Scientist: A surface rich in proline is awkward to bind. Proline has no backbone N-H to offer inside a chain, so much of what is left is greasy ring, with a few polar or charged groups around it. Our target is a 4-oxalocrotonate tautomerase family protein from Burkholderiales, and our binder is a 73-residue minibinder. Which sequences do we start from?

Colleague: These two, each numbered sequentially from its first residue.
Target: MPTLHLQLCPPQPPATLRALGQALTQISTTVLHKRSAVTALHIQQAEPSHWALGGAAPEAPMALLEIRISQGSNSAEENAAFVAQAYAALQAHLGAHTPLAEASYVTVLEVPAENWGYGGLTQAQRRKTGPPQTATGT
Starting binder: SEADEEDAQDDLQERQMYEQMMARYAQVRAQAERGEISEREADAQEEAAYRNYWRNYLRIQRRRAARRARRQQ

Structure prediction before any mutation:
């Protein structure tokens, strides 16, 4: 259900990416009550020359994380907890040698349930049919 | 100028270090896929490549910062 898009620099060891992906998926599940099986995460890595902080080359690891959820599916308190815990996970995995840049953003994006979905159905359509039903697909 | 040449050398070194790290990741992953090293060994070698890269990257950035400070007079 949620989509997560992580951009980070510099490129990390693959084991770090695996651990971070598991951590962010688990936080989505536990804090936002999302289903793991349909939580999609994409990690994009950039060299530092393609990144800037305050108009200068970064001197710390940096991350930008966006999560998309259905509008109204989570409270402001749950969103704040996700922001805090996701940042802590980014710090734990990216900040081992140099602390993660504080200007690493976690953004919760709310999308009207009618305007997004997976498997060719909107989230609004899935609420009407629910899993494991397939009857409403048009 | 001398400052321009030093900036160009730093740019070249930074690119070379980045390319070396990325090539090392690819090399290590290929070795693991062929069964030449274990996944644990691959993880350790990739971590070492990252640490070496990051250390050198920060050294370059410190050198650039010092050069900028001198130009302020």
């Amino acid at each position: 259900m949620p989509t997560l898009h992580l951009q980070l620099c510099p490129p990390q060891p693959p084991a770090t990416l695996r651990a971070l992906g598991q951590a962010l998926t688990q936080i989505s599940t536990t804090v936002l009550h999302k289903r793991s099986a349909v939580t999609a995460l994409h990690i994009q890595q950039a060299e530092p020359s393609h990144w800037a902080l305050g108009g200068a080359a970064p001197e710390a690891p940096m991350a930008l994380l966006e999560i998309r959820i259905s509008q109204g599916s989570n409270s402001a308190e749950e969103n704040a907890a996700f922001v805090a815990q996701a940042y802590a996970a980014l710090q734990a995995h990216l900040g081992a040698h140099t602390p993660l840049a504080e200007a690493s953003y976690v953004t919760v994006l709310e999308v009207p349930a009618e305007n997004w979905g997976y498997g060719g159905l909107t989230q609004a359509q899935r609420r009407k049919t629910g899993p494991p039903q397939t009857a409403t697909g048009t | 100028s001398e400052a321009d040449e030093e900036d160009a050398q730093d740019d070249l070194q930074e690119r070379q270090m980045y390319e070396q790290m990325m090539a090392r990741y690819a090399q290590v992953r290929a070795q693991a896929e062929r069964g030449e090293i274990s996944e644990r060994e691959a993880d350790a070698q990739e971590e070492a490549a990252y640490r070496n890269y990051w250390r050198n990257y920060l050294r370059i950035q410190r050198r650039r910062a010092a050069r900028r400070a001198r130009r302020q007079q």
Every structure and every change in binding we discuss is a model's prediction; none of it has been measured.

Scientist: And how does the starting design sit on the site?

Colleague: Two binder helices cover it. On helix 1, Y18, M21, M22 and Y25 meet target P11, and Y25 also reaches target Q12 and P13. On helix 2, D43 pairs with target R18, Y50 and W54 lie across several prolines, and Y57 and L58 reach the loop around target P58 and E59. Both chains have an E47, so we should always say whose we mean.

Scientist: The first design combines M17L on helix 1 with E46A on helix 2. M17 has no steady contact with the target, while E46 rests against target P14. What happens?

Colleague: The design is predicted to bind better, so it becomes the incumbent. L17 still touches nothing steadily, and A46 makes only marginal contact with target P13 and P14. Perhaps a small neutral residue suits the prolines better than a charged one, but the two mutations are not separated.

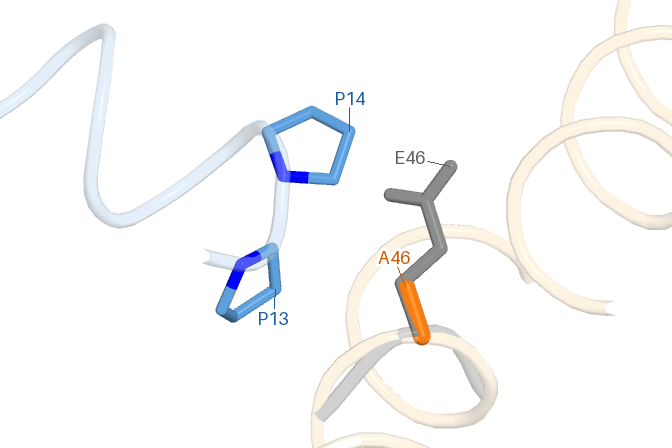
Close-up of E46A, with the old side chain in gray, the new one in orange and target P13 and P14 in blue. Here and below, any dashes link polar atoms that lie close in one sampled model; the description keeps to bonds found in a majority of the models.

Scientist: Next, Y25S+E47Q. Binder Y25 packs against target P11, Q12 and P13 and hydrogen-bonds to the backbone of P11; binder E47 hydrogen-bonds to target H97.

Colleague: That one is predicted to bind far worse, and the incumbent stays. The model finds no trustworthy placement for the variant, so there are no new contacts to read. Serine is much smaller than tyrosine and has no ring, which probably costs packing on the prolines, though E47Q may share the blame.

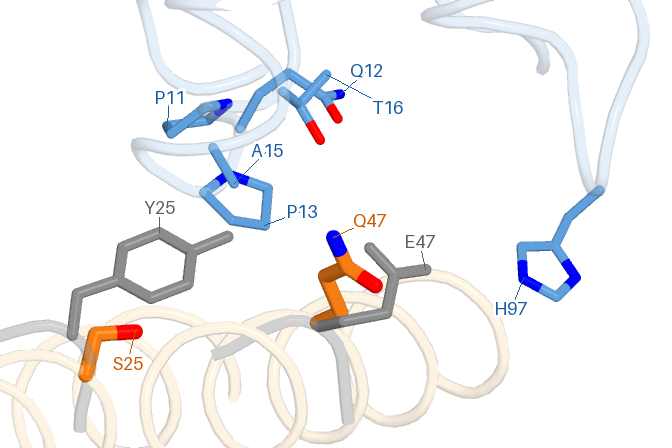
Close-up of Y25S and E47Q, with target P11, Q12, P13, A15, T16 and H97.

Scientist: Y25V+Y50W, then. Y25 has the contacts you just described. Y50, on helix 2, packs on target P10, Q12, P13 and H97 and hydrogen-bonds to Q12.

Colleague: It scores far below the incumbent, which is kept. Again the model commits to no pose. Valine has no aromatic ring, and tryptophan is larger than tyrosine and lacks its hydroxyl; either change could hurt, and the pair cannot tell us which does.

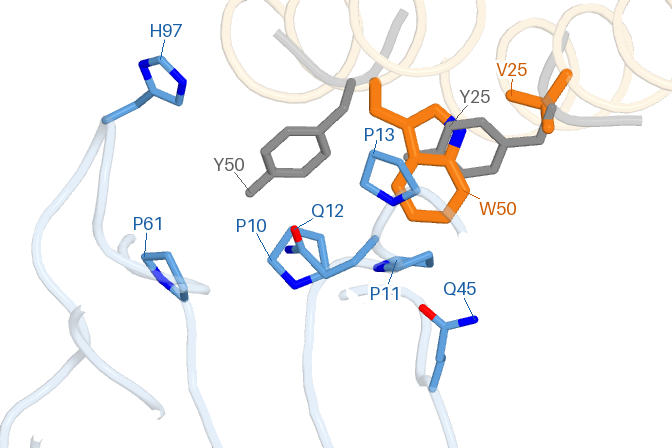
Close-up of Y50W and Y25V, with target P10, P11, Q12, P13, Q45, P61 and H97.

Scientist: Now the far end of helix 2: W54N+L58R. W54 packs on target P10, E59, A60, P61 and T98, with a hydrogen bond to T98. L58 packs on E59.

Colleague: The prediction is a large loss of binding, so nothing is carried forward. No reliable pose comes with it. Asparagine is small and polar, so it likely cannot replace the broad greasy surface of tryptophan. L58R would put a positive charge near target E59, yet any benefit from that doesn't rescue the pair.

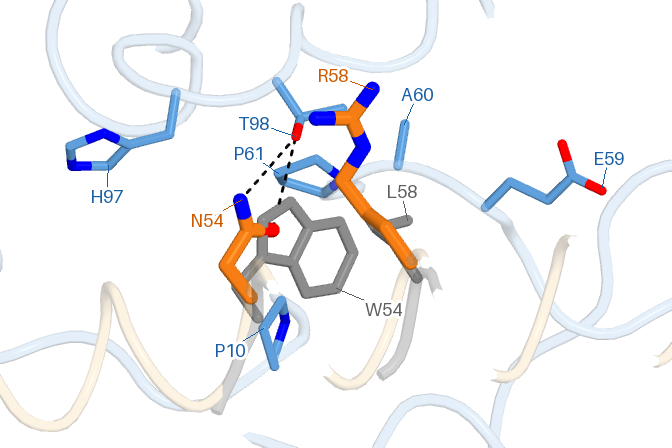
Close-up of W54N and L58R, with target P10, E59, A60, P61, H97 and T98.

Scientist: Y25V+Y50V makes both tyrosines aliphatic. They are the same two residues as before, one on each helix, both against the prolines and Q12.

Colleague: This is predicted to impair binding severely, and the incumbent remains. The interface can't be modelled with confidence. Two aromatic rings and two hydroxyls go at once, so a loss of packing and polar contact is the likely reason, without a verdict on either position alone.

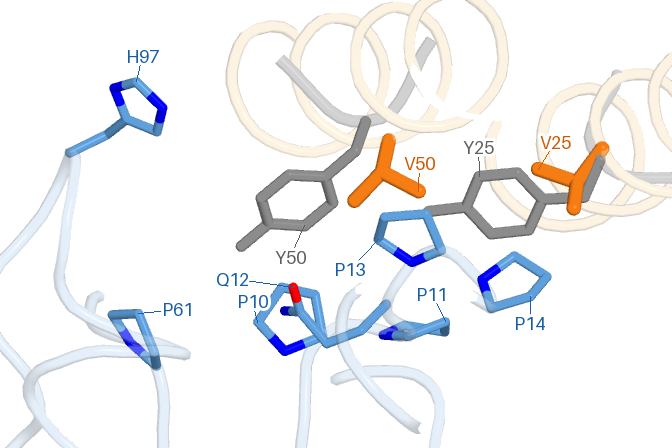
Close-up of Y50V and Y25V, with target P10, P11, Q12, P13, P14, P61 and H97.

Scientist: What about A46K+R51Y? In the incumbent, A46 only grazes target P13 and P14, and R51 packs on target H97.

Colleague: It is predicted to bind far worse, so both are dropped. There is no dependable pose here either, and the old contacts look too modest to explain so large a fall. A charged lysine facing prolines may be a poor fit, but that is only a guess.

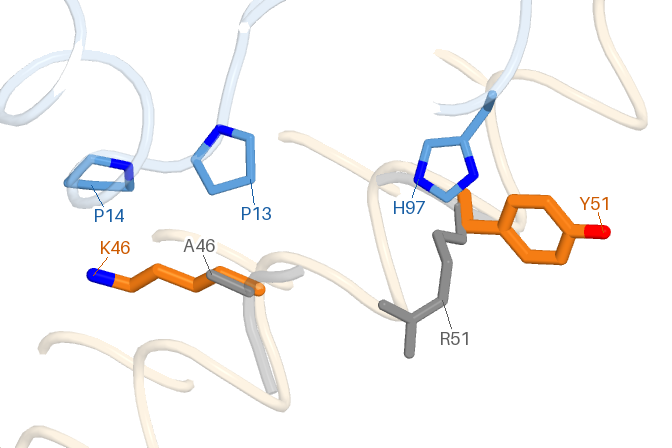
Close-up of A46K and R51Y, with target P13, P14 and H97.

Scientist: D43W+Y50L next. D43 packs on target A15 and forms a salt bridge with R18; Y50 has its contacts with P10, Q12, P13 and H97.

Colleague: The design scores far below the incumbent and is set aside. This time there are contacts to compare. W43 packs on target A15 and T16 and hydrogen-bonds to T16, but the salt bridge is gone. L50 keeps only H97. Binder E47 gains contact with P13 and a hydrogen bond to T16, which evidently doesn't compensate. The likely cost is the lost charge pair, the lost tyrosine contacts, or both.

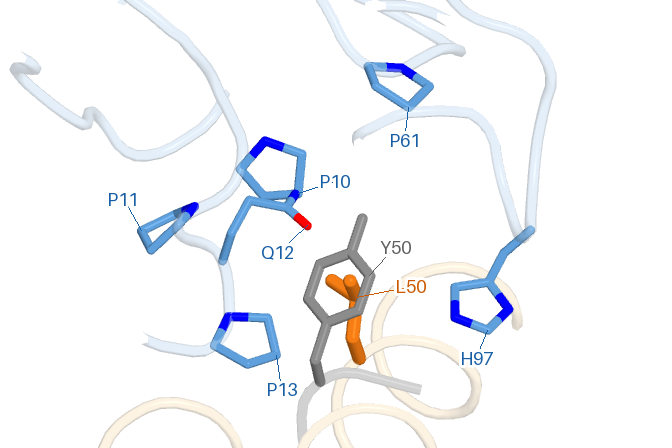
Close-up of Y50L, with target P10, P11, Q12, P13, P61 and H97.

Scientist: Then Y18T+R51E. Y18, on helix 1, packs on target P11 and E47, and R51 packs on H97.

Colleague: It is predicted to bind worse, though not drastically so, and the incumbent holds. T18 keeps target E47 but loses P11, while E51 still packs on H97. The smaller threonine gives up some contact, and the arginine's positive charge becomes negative; the pair doesn't show which matters.

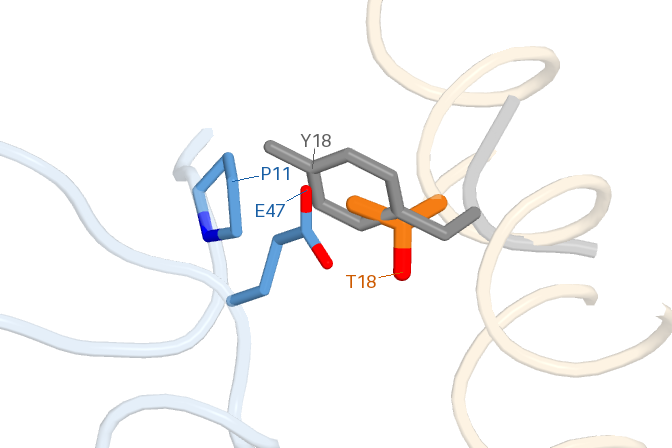
Close-up of Y18T, with target P11 and E47.

Scientist: Three at once on helix 2: D43R+Y53N+L58F. D43 holds target R18, Y53 packs on P10, and L58 packs on E59.

Colleague: Binding is predicted to weaken greatly, so none of the three is kept. The model offers no confident arrangement. D43R places a positive charge where target R18 is already positive, and repulsion is a plausible cause. The other two mutations may contribute.

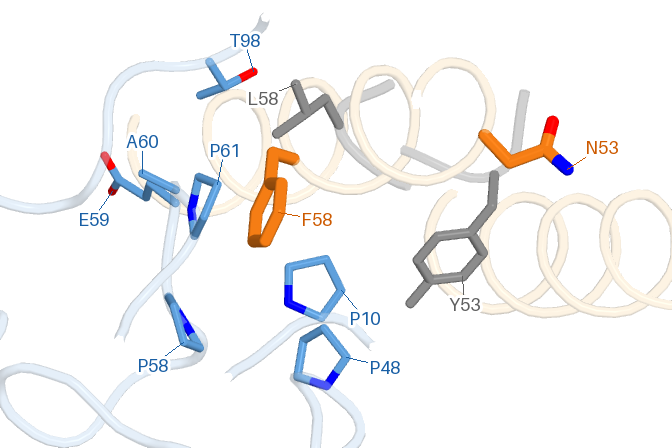
Close-up of L58F and Y53N, with target P10, P48, P58, E59, A60, P61 and T98.

Scientist: Y18T comes back, now with Y25F. Y18 touches target P11 and E47; Y25 packs on P11, Q12 and P13 and has that hydrogen bond to the backbone of P11.

Colleague: This pair is predicted to strengthen binding, and it becomes the new incumbent. T18 again keeps only target E47. F25 gives up P11 and its hydrogen bond, but packs on Q12, P13 and P14. Phenylalanine keeps the aromatic ring without the polar hydroxyl, which may suit a greasy proline surface. The gain still belongs to the pair.

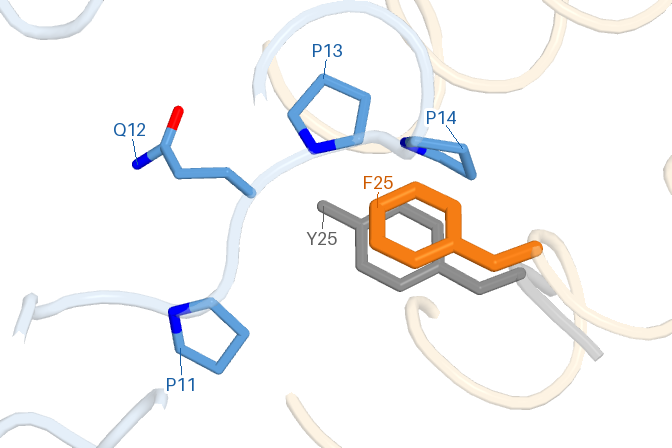
Close-up of Y25F, with target P11, Q12, P13 and P14.

Scientist: From there, D43T+L58S. D43 still has its salt bridge with target R18 and its contact with A15, and L58 still packs on E59.

Colleague: It is predicted to bind far worse, so the incumbent is unchanged. No pose can be trusted. Threonine is neutral and cannot form a salt bridge with R18, which is one likely loss; serine is also smaller and more polar than leucine.

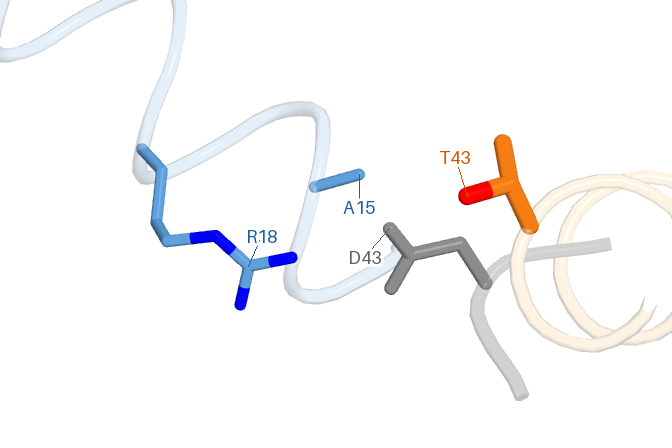
Close-up of D43T, with target A15 and R18.

Scientist: F25V+L58V shortens two greasy side chains. F25 packs on target Q12, P13 and P14, and L58 on E59.

Colleague: The result falls far below the incumbent, so F25 and L58 stay. The variant has no confident pose of its own. Valine is greasy too, so hydrophobicity alone seems not to be enough; the missing ring at 25 is a reasonable suspect, with L58V as a possible partner.

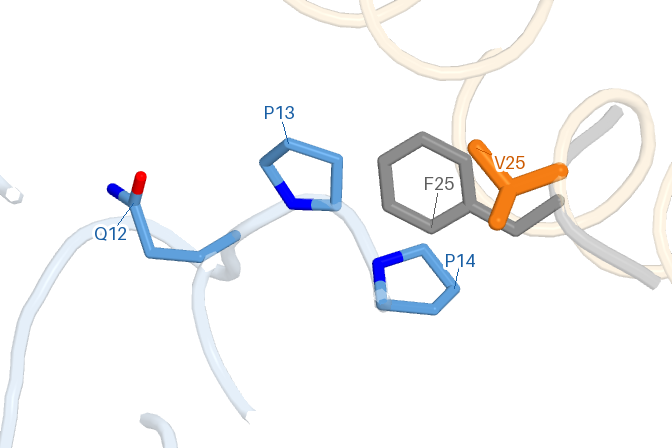
Close-up of F25V, with the variant laid onto the earlier design's pose, and target Q12, P13 and P14.

Scientist: Now R29E+Q61R+A65R. R29 on helix 1 and A65 on helix 2 have no steady contact with the target, while Q61 packs on E59.

Colleague: Binding is predicted to improve, and all three are carried forward. E29 still touches nothing steadily and R61 packs on E59 as Q61 did, but R65 forms a new salt bridge with E59. Opposite charges attract, so that is the clearest candidate for the gain, although the three were not tested apart.

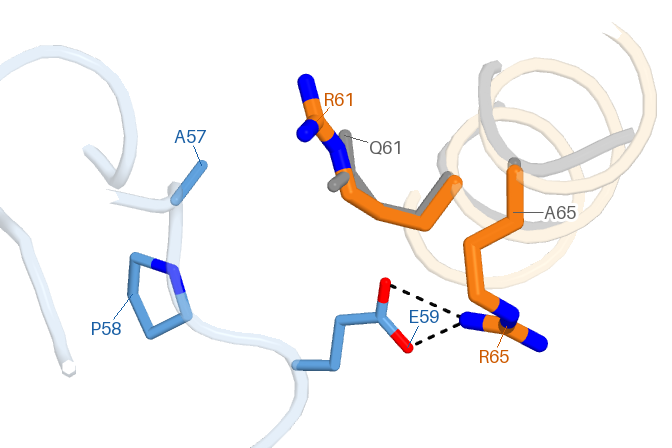
Close-up of Q61R and A65R, with target A57, P58 and E59.

Scientist: E47N+W54H+Y57L changes three helix 2 contacts. Binder E47 hydrogen-bonds to H97, W54 has its wide contact out to P61 and T98, and Y57 packs on P48 and hydrogen-bonds to the backbone of P58.

Colleague: The design is predicted to bind far worse and is not kept. N47 only brushes target P13 and A15. H54 keeps the T98 hydrogen bond and touches H97, but loses the rest, and L57 has no steady contact. T18 regains P11 and R61 hydrogen-bonds to the backbone of P58 and E59, while Y50 loses P10 and L58 loses E59. Loss of broad aromatic packing probably outweighs the gains.

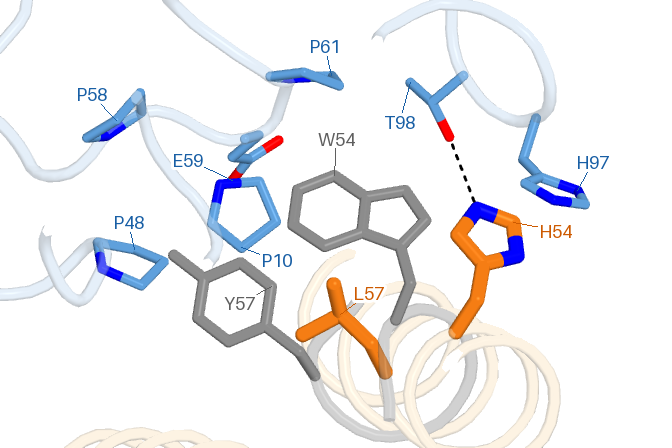
Close-up of W54H and Y57L, with target P10, P48, P58, E59, P61, H97 and T98.

Scientist: D11R+E39Q+Y53F. D11 has no steady contact, E39 comes only marginally near target R18, and Y53 packs on P10.

Colleague: It scores about level with the incumbent, which therefore stays. F53 packs on P10 and adds P48, while R11 and Q39 change little. Elsewhere, E29 pairs with target R18, T18 reaches P11 and binder E47 packs on H97, but Y50 loses P10 and W54 loses T98. Those gains and losses may roughly cancel.

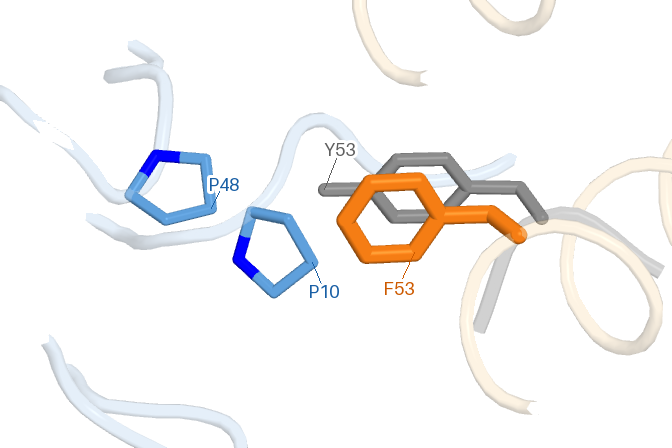
Close-up of Y53F, with target P10 and P48.

Scientist: R51M+R61Q+R65I removes three positive charges. R51 packs on H97, R61 on E59, and R65 has the salt bridge with E59.

Colleague: This is predicted to bind worse, so the arginines remain. M51 still packs on H97, Q61 hydrogen-bonds to the backbone of A57, and I65 packs on E59 without a salt bridge. M22 loses P11, Y50 loses H97, and binder E14 now sits near the like charge of target E47. The lost charge pair is a likely contributor, but not an isolated one.

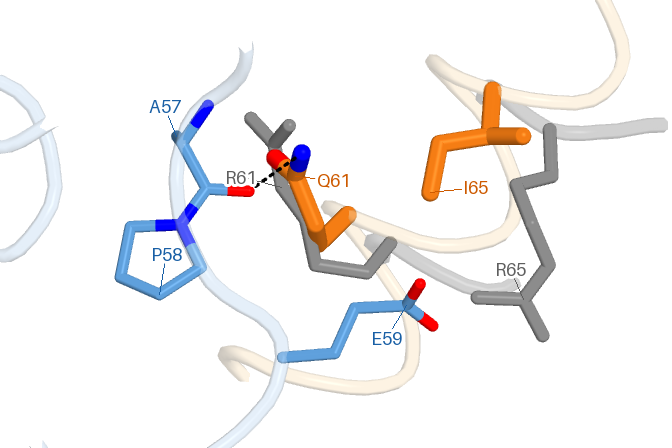
Close-up of R61Q and R65I, with target A57, P58 and E59.

Scientist: And F25L+Y50S+W54Y? These are the three aromatics: F25 on Q12, P13 and P14; Y50 on P10, Q12, P13 and H97; W54 from P10 across to T98.

Colleague: Binding is predicted to be far weaker, and the incumbent stands. The model gives no confident pose. Two rings disappear and the third shrinks, so lost aromatic surface is the likely reason, with no way to divide it among them.

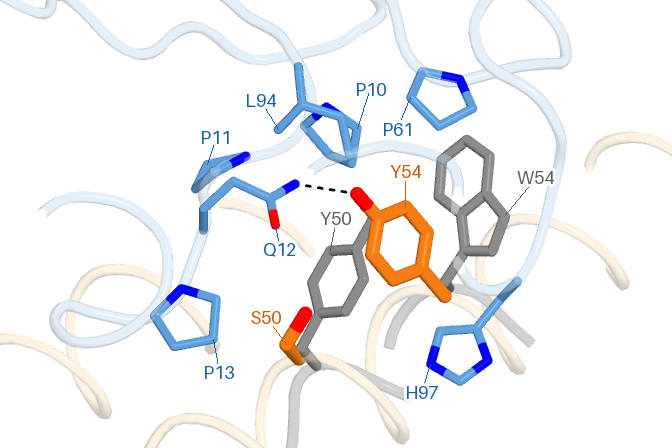
Close-up of W54Y and Y50S, with target P10, P11, Q12, P13, P61, L94 and H97.

Scientist: So which design ends up best overall?

Colleague: The one carrying M17L, Y18T, Y25F, R29E, E46A, Q61R and A65R. It is predicted to bind far better than the starting design.
Final binder: SEADEEDAQDDLQERQLTEQMMARFAQVEAQAERGEISEREADAQAEAAYRNYWRNYLRIRRRRRARRARRQQ

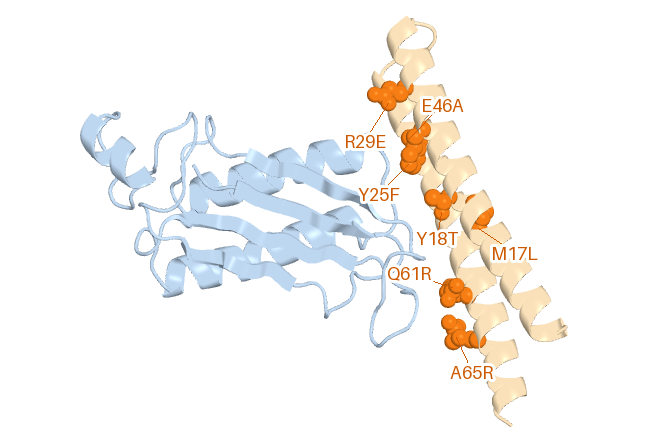
The whole final complex, with the target in pale blue, the binder in pale orange and the side chains that differ from the start as orange spheres.

Scientist: What does this target want from a binder, then?

Colleague: The predictions favor aromatic side chains against the prolines. At 25, phenylalanine does well, while serine, valine and leucine all appear in designs that fare far worse. Tyrosine at 50 and tryptophan at 54 have no successful replacement among those tried. At 53, phenylalanine seems tolerable, whereas asparagine appears only in a poor design.

Scientist: And the charged and smaller contacts?

Colleague: Keep a negative charge at 43 for target R18; tryptophan, arginine and threonine there all come with large losses. Arginine at 65 can pair with target E59, and arginine at 61 sits well beside it. Keep L58, E47 and Y57 too, since every design that changes them fares far worse. Position 46 seems to prefer small and neutral to charged, and R51 is best left alone.

Scientist: How firmly should we hold all that?

Colleague: Loosely, because every design changes at least two residues, so each position's lesson is an inference from mixed evidence. What to avoid is clearer as a pattern: small or polar replacements for the central aromatics, and a positive charge facing R18.